Antibody Designs Against a DUF910 Family Protein

The target is a DUF910 family protein from Lactobacillales, or possibly one domain of it. The site is a short strand and the loop after it, flanked by helices that offer both charged and hydrophobic side chains.

Target sequence: MRTLYDVQQLLRRFGIYVYVGKRLWDIELMQIELKSLNDEGLIPNETYIAAVLVLKQEHRIEEGKEK

The binder is an antibody Fv with a heavy chain (HC) and a light chain (LC).

Starting design: VH: EVQLVESGGGLVQPGRSLRLSCTASGFTFSSYVMSWVRQAPGKGLEWVAEIYLRKGTIHTEYAESVKGRFTISRDDSKSIVYLQMNSLRTEDTALYYCTRPVLFVTGEVRIYTMAMDVWGKGTTVTVSS VL: DIQMTQSPSSVSASVGDRVTITCRASQSIQLSLNWYQQKPGKAPKLLIYAASILESGVPSRFSGSGSGTDFTLTISSLQPEDFASYFCQQNFDGIYTFGGGTKVEME

Structure prediction before any mutation:
Amino acid sequence: MRTLYDVQQLLRRFGIYVYVGKRLWDIELMQIELKSLNDEGLIPNETYIAAVLVLKQEHRIEEGKEK
Amino acid sequence: EVQLVESGGGLVQPGRSLRLSCTASGFTFSSYVMSWVRQAPGKGLEWVAEIYLRKGTIHTEYAESVKGRFTISRDDSKSIVYLQMNSLRTEDTALYYCTRPVLFVTGEVRIYTMAMDVWGKGTTVTVSS
Amino acid sequence: DIQMTQSPSSVSASVGDRVTITCRASQSIQLSLNWYQQKPGKAPKLLIYAASILESGVPSRFSGSGSGTDFTLTISSLQPEDFASYFCQQNFDGIYTFGGGTKVEME
Repeated sequence: MRTLYDVQQLLRRFGIYVYVGKRLWDIELMQIELKSLNDEGLIPNETYIAAVLVLKQEHRIEEGKEK
Repeated sequence: EVQLVESGGGLVQPGRSLRLSCTASGFTFSSYVMSWVRQAPGKGLEWVAEIYLRKGTIHTEYAESVKGRFTISRDDSKSIVYLQMNSLRTEDTALYYCTRPVLFVTGEVRIYTMAMDVWGKGTTVTVSS
Repeated sequence: DIQMTQSPSSVSASVGDRVTITCRASQSIQLSLNWYQQKPGKAPKLLIYAASILESGVPSRFSGSGSGTDFTLTISSLQPEDFASYFCQQNFDGIYTFGGGTKVEME
């Protein structure tokens, strides 16, 4: 679990596809869906934590571009 | 009943400027992306620009064909979106539509995507010598 | 930039015919494709989003299929009100790119 693509592939296994096309919106929606999967026990907590860390890093990078 | 009404079109010479307005009603304007799409006479559709507010910050995007010449803005207190068109060219001649891109989420297979669910009637811009 | 190639550019058809319109993306856009109908002198109207999902109020004779690069809009039995232009549109990369359109005309 190292890239945004890896998180997208994880979500696709559960029939979750995020194609808003606005990077921050996509990242935030992916976080919401990951939390739901973890809360329902559908993914291991360590997988959830790894995926959220990727998304938080991508979010921080994208916020820097808005300045 | 959601409505978008464009105005401000007209005949202008190349190199001049024109400002289009789109007045929105029937929805919480500040919560939505607003967009402009144009259609040259007898031609297809071309996306021009979009604007939205996210967490207190205004975001804009432009098609490459208009970047640096056109500016999209909004006044949420009046529910109006604007398109300032500078350095107009003959290829900017078109019917300009105001549109509302919305987020769709499907049910069982959860697909998040954007589509333009509401369109205005358009306002005509003619750039000619 | 993602290019959208739509075909045919026009088709002549009669009421009751099955009409098929295709749209091809220059790279995979997965399911990020919409279809719009535009009647003469009118604004476009959303028909289909996410490649295959009908917008509310759209008749079931309309259907969409495809993923990745190749997409199809089908009208199973053409009605008089279906004579119009049809446009595909991708939104995979944060901009909106339309196909060139297909005009469906009365034969």

All structures and outcomes described here are computed, and none is measured. Numbering is sequential along each chain and follows no antibody scheme. Binder residues carry HC or LC, and all others belong to the target. Each design is made from, and compared with, the current lead, which at first is the starting design.

Design 1. What does HC R110Y, in CDR-H3, do to binding? Result: Predicted binding is greatly reduced. The arginine forms a salt bridge with target Glu33, while its backbone hydrogen-bonds to the backbones of Gly15 and Tyr17. With tyrosine, the binder cannot be placed reliably on the target, so there are no new contacts to compare. Losing the positive charge probably contributes, but may not explain the whole drop.

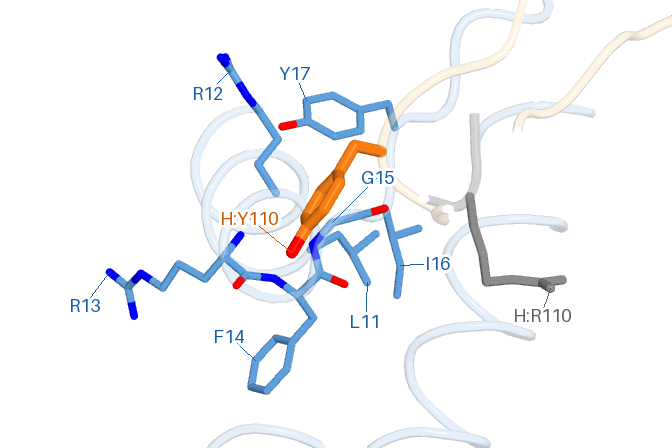
HC R110Y overlaid on the earlier design's pose near target Gly15, Ile16 and Tyr17, with the old side chain gray, the new one orange and target residues blue. Here and below, any dashes link polar atoms that lie close in one sampled model; the discussion ignores those that don't recur across predictions.

Design 2. How does HC R54K, in CDR-H2, fare? Result: The substitution is predicted to be harmless, with no gain, and the current lead stays. Arginine lies against target Leu24 and Trp25 and pairs with Glu28. Lysine gives up Leu24 but keeps the tryptophan contact and the salt bridge, which appear sufficient to match arginine.

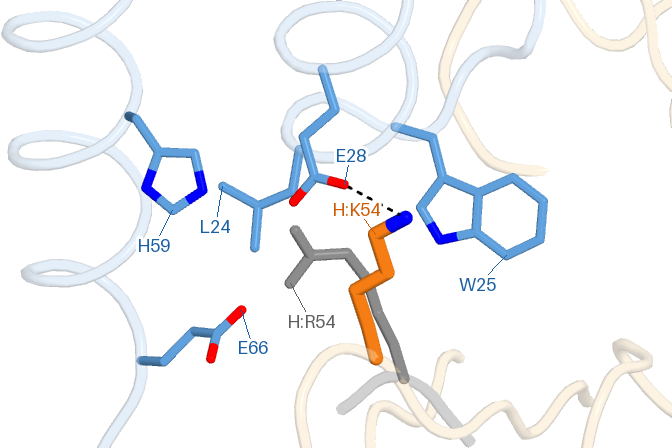
HC R54K with target Leu24, Trp25 and Glu28.

Design 3. What follows from HC Y112R in CDR-H3? Result: The predicted effect is negative. Tyrosine rests against target Val18, Leu29 and Glu33 and hydrogen-bonds to that glutamate. Arginine keeps Leu29 and the backbone bonds to Tyr17 and Tyr19, and forms a salt bridge with Glu33, but loses Val18. HC Val109, HC Arg110 and LC Gln30 also lose interactions. The added charge seems a poor exchange for the ring's fit.

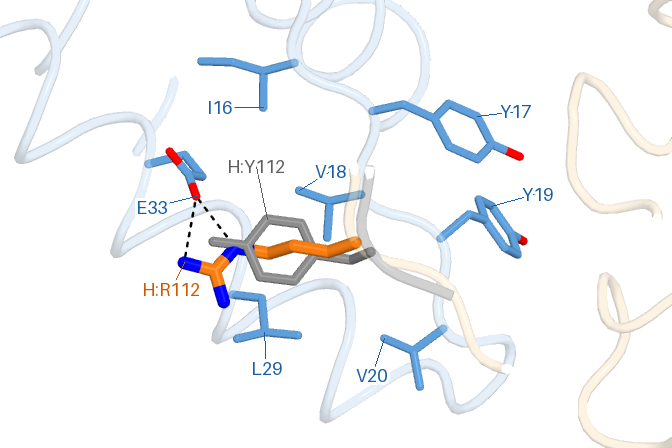
HC Y112R with target Val18, Leu29 and Glu33.

Design 4. What is the effect of HC E50Y in CDR-H2? Result: Predicted binding is reduced. The glutamate's salt bridge with target Lys22 becomes a hydrogen bond from tyrosine. HC Glu61 picks up a salt bridge to the lysine, but apparently does not make up for the acid removed from HC position 50.

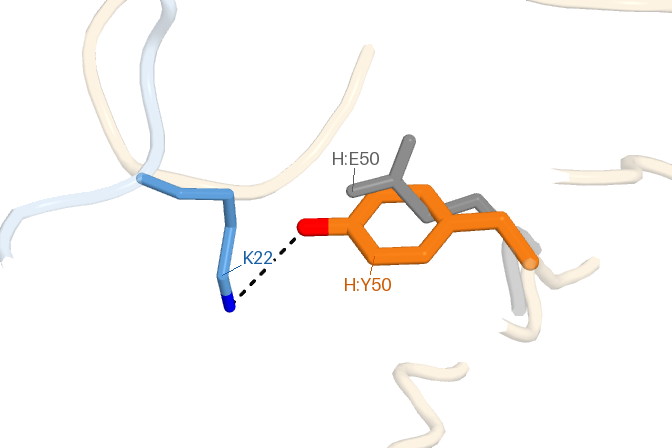
HC E50Y with target Lys22.

Design 5. How does HC R110V compare with the current lead? Result: It is predicted to be very harmful. Valine is short and uncharged, so it cannot reproduce the arginine's salt bridge with target Glu33. No dependable arrangement of the complex emerges, leaving the fate of the backbone bonds, and the full cause, uncertain.

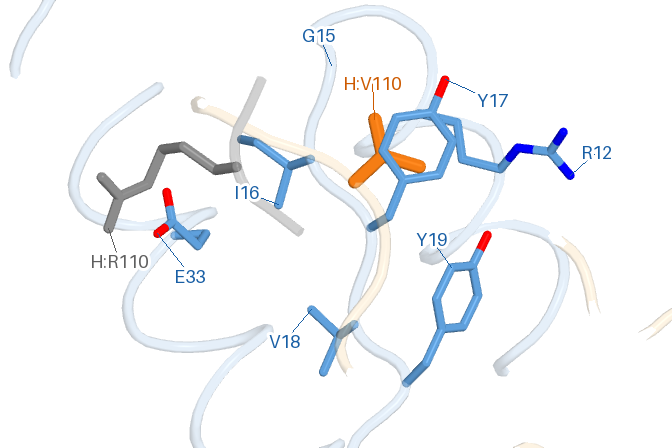
HC R110V overlaid on the earlier design's pose near target Gly15, Tyr17 and Glu33.

Design 6. What happens with HC Y112T? Result: This substitution is predicted to be harmful. Threonine preserves the backbone pairing with target Tyr17 and Tyr19, but all the tyrosine's side-chain contacts with Val18, Leu29 and Glu33 disappear. HC Leu103 gains contact with Val20. The comparison suggests that the ring and its hydroxyl add something beyond the backbone pairing.

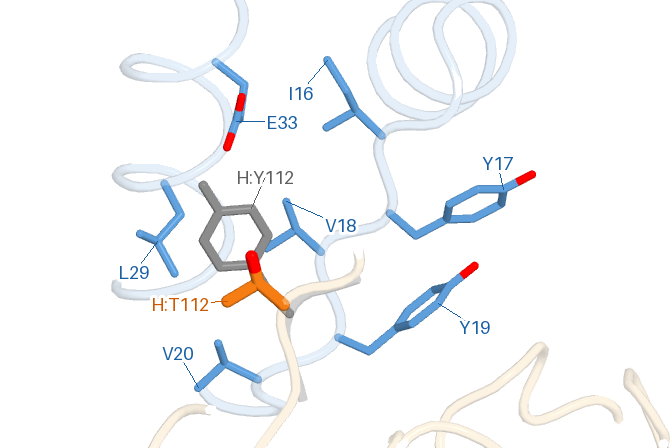
HC Y112T with target Tyr17, Val18, Tyr19, Leu29 and Glu33.

Design 7. What comes of HC I111L/LC F92V, in CDR-H3 and CDR-L3? Result: Predicted binding is essentially unchanged, and neither substitution is kept. Like the residues they replace, the leucine touches target Tyr17 and the valine touches Tyr19. LC Gln30 loses its hydrogen bond to Tyr19, while HC Leu103 and LC Asn91 gain contacts with Val20. Both hydrophobic replacements may be tolerated, or their effects may cancel.

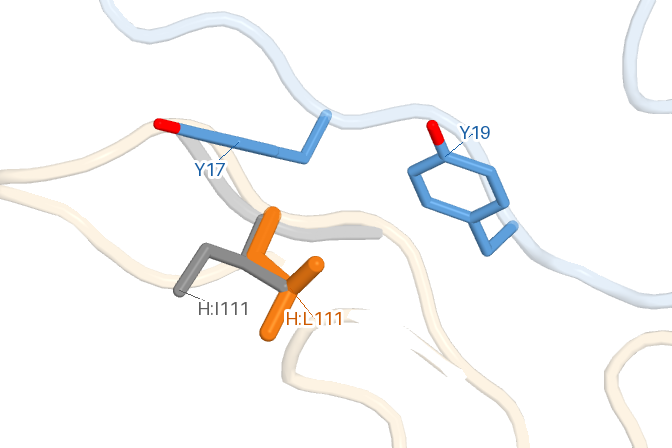
HC I111L with target Tyr17 and Tyr19.

Design 8. How does LC Q30E, in CDR-L1, affect binding? Result: Predicted binding is improved, and this design becomes the current lead. Glutamate keeps the glutamine's hydrogen bond and packing with target Tyr19 and adds a salt bridge with Arg12. HC Ile111 now reaches Tyr19 too. The likely advantage is a complementary charge on a side chain of nearly the same shape.

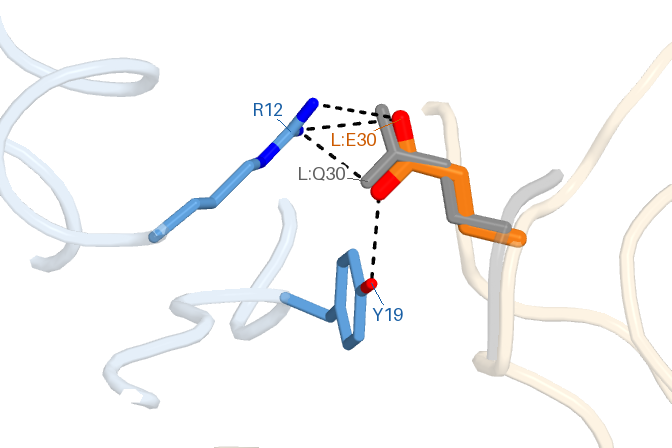
LC Q30E with target Arg12 and Tyr19.

Design 9. What does HC Y112P do? Result: The predicted effect is strongly negative. The tyrosine's backbone pairs with target Tyr17 and Tyr19, whereas proline has no amide hydrogen to donate and restricts backbone shape. It plausibly disrupts that pairing as well as removing the aromatic contacts, although the modelled complex is too uncertain to show this.

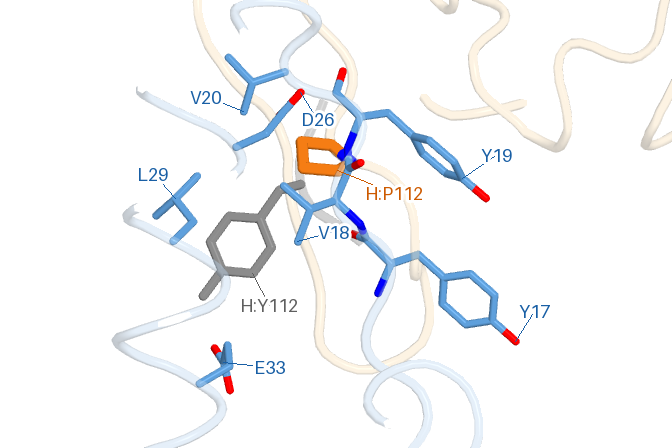
HC Y112P overlaid on the earlier design's pose near target Tyr17, Val18 and Tyr19.

Design 10. How does HC R54Y/L103I, in CDR-H2 and CDR-H3, fare? Result: The pair is predicted to be helpful, and both substitutions join the current lead. Tyrosine gives up the arginine's salt bridge, but lies against target Leu24, Trp25 and Glu28 and hydrogen-bonds to Glu28 and His59. Where the leucine only grazes Val20 and Leu29, isoleucine settles against Val20 and Trp25. Closer packing around the tryptophan may explain the gain, but neither substitution can be credited alone.

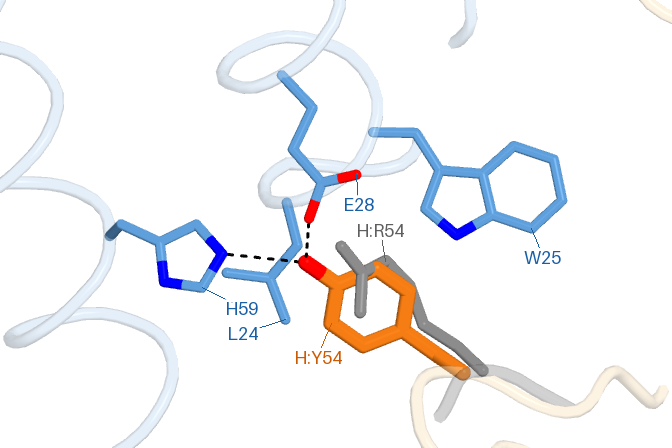
HC R54Y with target Leu24, Trp25, Glu28 and His59.

Design 11. What follows from HC I111W? Result: Predicted binding is sharply reduced. Isoleucine touches both target Tyr17 and Tyr19, while tryptophan keeps only Tyr17, and LC Ser32 also loses Tyr19. The bulky ring may disturb the fit where the two antibody chains meet around that tyrosine.

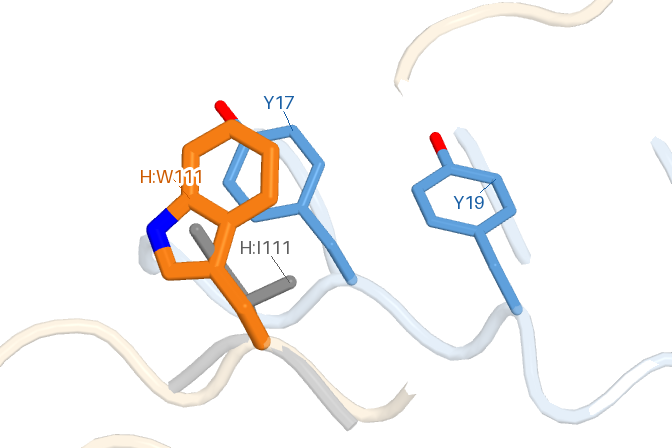
HC I111W with target Tyr17 and Tyr19.

Design 12. What is the effect of HC R110L? Result: It is predicted to be harmful. Leucine retains the backbone bonds to target Gly15 and Tyr17, along with the Ile16 contact that arginine makes in the current lead. Only the packing and salt bridge with Glu33 are lost, which suggests that reaching this glutamate matters in its own right.

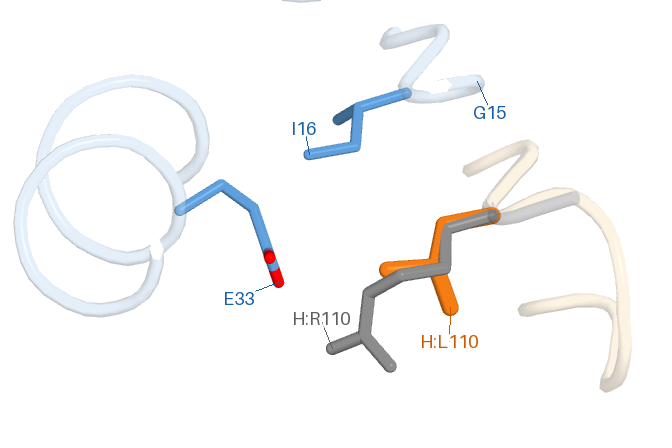
HC R110L with target Gly15, Ile16 and Glu33.

Design 13. What happens with HC V33T/LC E30Q, in CDR-H1 and CDR-L1? Result: The predicted effect is large and negative. The valine sits against target Lys22 and Trp25, which the more polar threonine only brushes. Glutamine still engages Tyr19, but offers Arg12 a hydrogen bond in place of a salt bridge. HC Ile111, LC Ser32 and LC Phe92 all lose their packing with Tyr19, although HC Thr113 gains a hydrogen bond to its backbone. Undoing design 8 probably accounts for some of the loss, but the threonine's share is not isolated.

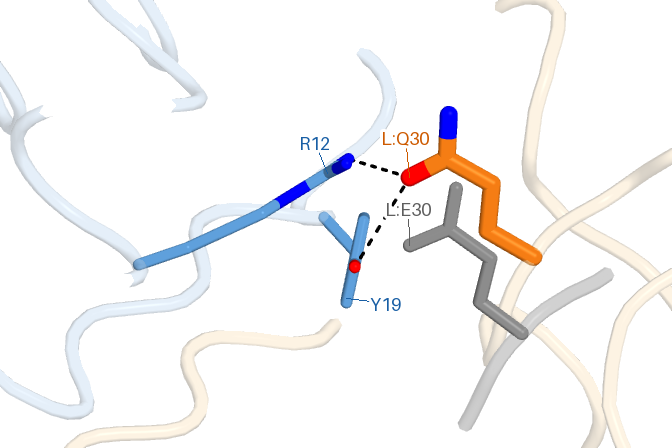
LC E30Q with target Arg12 and Tyr19.

Design 14. How does HC Y52M, in CDR-H2, compare? Result: This substitution is predicted to be very harmful. Methionine touches target Lys22 and Trp25 as tyrosine does, and only the contact between HC Val33 and Lys22 disappears. The contacts do not explain so large a drop, though a flat, rigid ring may fit here better than a flexible chain.

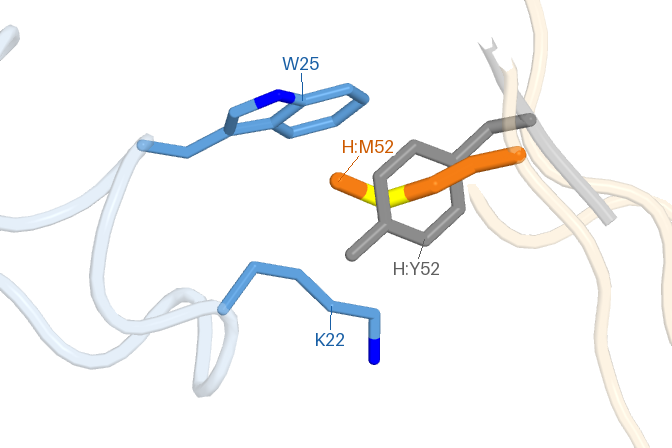
HC Y52M with target Lys22 and Trp25.

Design 15. What comes of HC R110S/LC Y96N, in CDR-H3 and CDR-L3? Result: Predicted binding is greatly reduced. Serine keeps the arginine's backbone bonds and its contact with target Ile16, but loses Glu33. The LC tyrosine hydrogen-bonds to Lys22, whereas asparagine makes no lasting contact with the target. Design 12 suggests that losing Glu33 contributes, but the cost of the LC substitution alone is unknown.

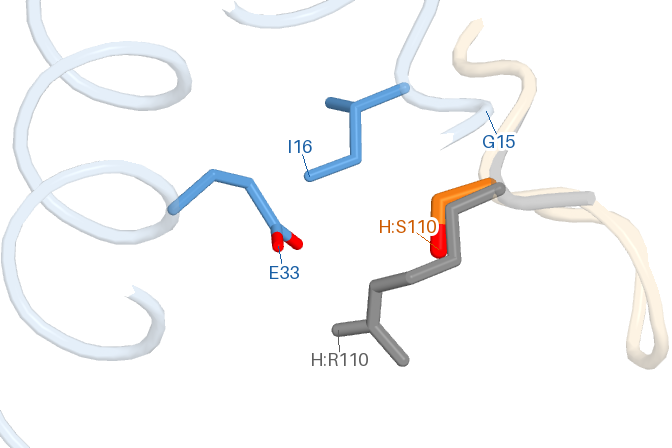
HC R110S with target Gly15, Ile16 and Glu33.

Design 16. What does HC T113V, in CDR-H3, do to binding? Result: The predicted effect is positive, and the design becomes the current lead. Threonine scarcely reaches target Tyr19, while valine, with a methyl in place of the hydroxyl, rests against it. This nonpolar contact seems to outweigh two losses at Lys22: packing from HC Val33 and the hydrogen bond from LC Tyr96.

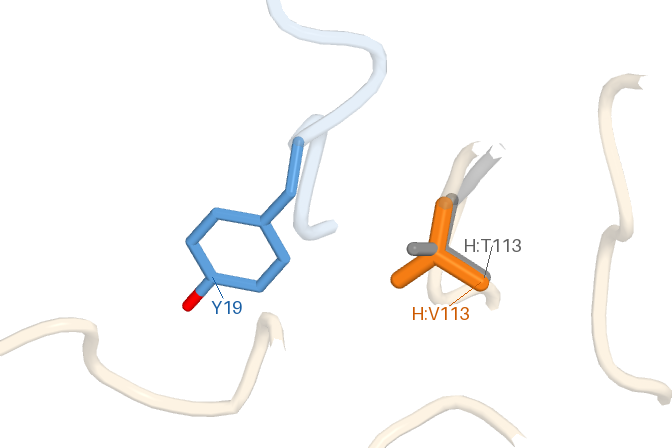
HC T113V with target Tyr19.

Design 16 is the best overall. It carries HC R54Y/L103I/T113V and LC Q30E, its interface is modelled with confidence, and its predicted binding is greatly improved over the start.

Final design: VH: EVQLVESGGGLVQPGRSLRLSCTASGFTFSSYVMSWVRQAPGKGLEWVAEIYLYKGTIHTEYAESVKGRFTISRDDSKSIVYLQMNSLRTEDTALYYCTRPVIFVTGEVRIYVMAMDVWGKGTTVTVSS VL: DIQMTQSPSSVSASVGDRVTITCRASQSIELSLNWYQQKPGKAPKLLIYAASILESGVPSRFSGSGSGTDFTLTISSLQPEDFASYFCQQNFDGIYTFGGGTKVEME

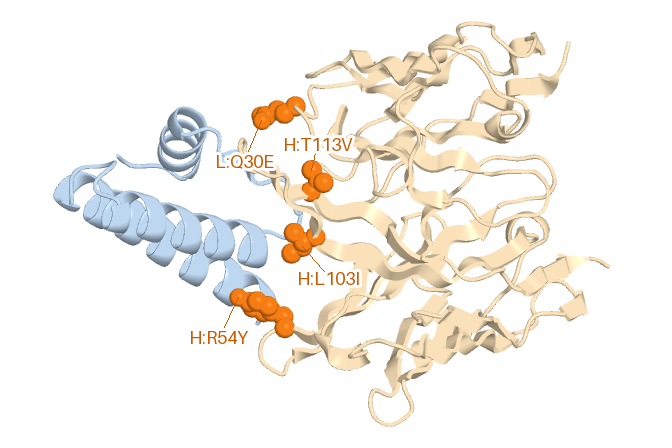
The whole final complex, with the target pale blue, the binder pale orange and the side chains that differ from the start as orange spheres.

The predictions favor a binder whose CDR-H3 backbone pairs with target Gly15, Tyr17 and Tyr19. Along that stretch, they favor a long positive side chain, HC Arg110, to reach Glu33, and an aromatic one, HC Tyr112, to cover Val18 and Leu29 and hydrogen-bond to Glu33. Target Tyr19 appears to suit modest hydrophobic neighbors such as HC Ile111 and HC Val113, together with the acidic LC Glu30, which also pairs with Arg12.

Around target Lys22 and Trp25, the predictions favor an acid at HC position 50 and tyrosine at HC position 52. HC Tyr54 and HC Ile103 are supported as a pair, while the case for nonpolar HC Val33 rests on a double substitution. The predictions argue against uncharged residues at HC positions 50 and 110, tryptophan's bulk at HC position 111, and removing the ring at HC positions 52 or 112, especially by placing proline in the paired strand.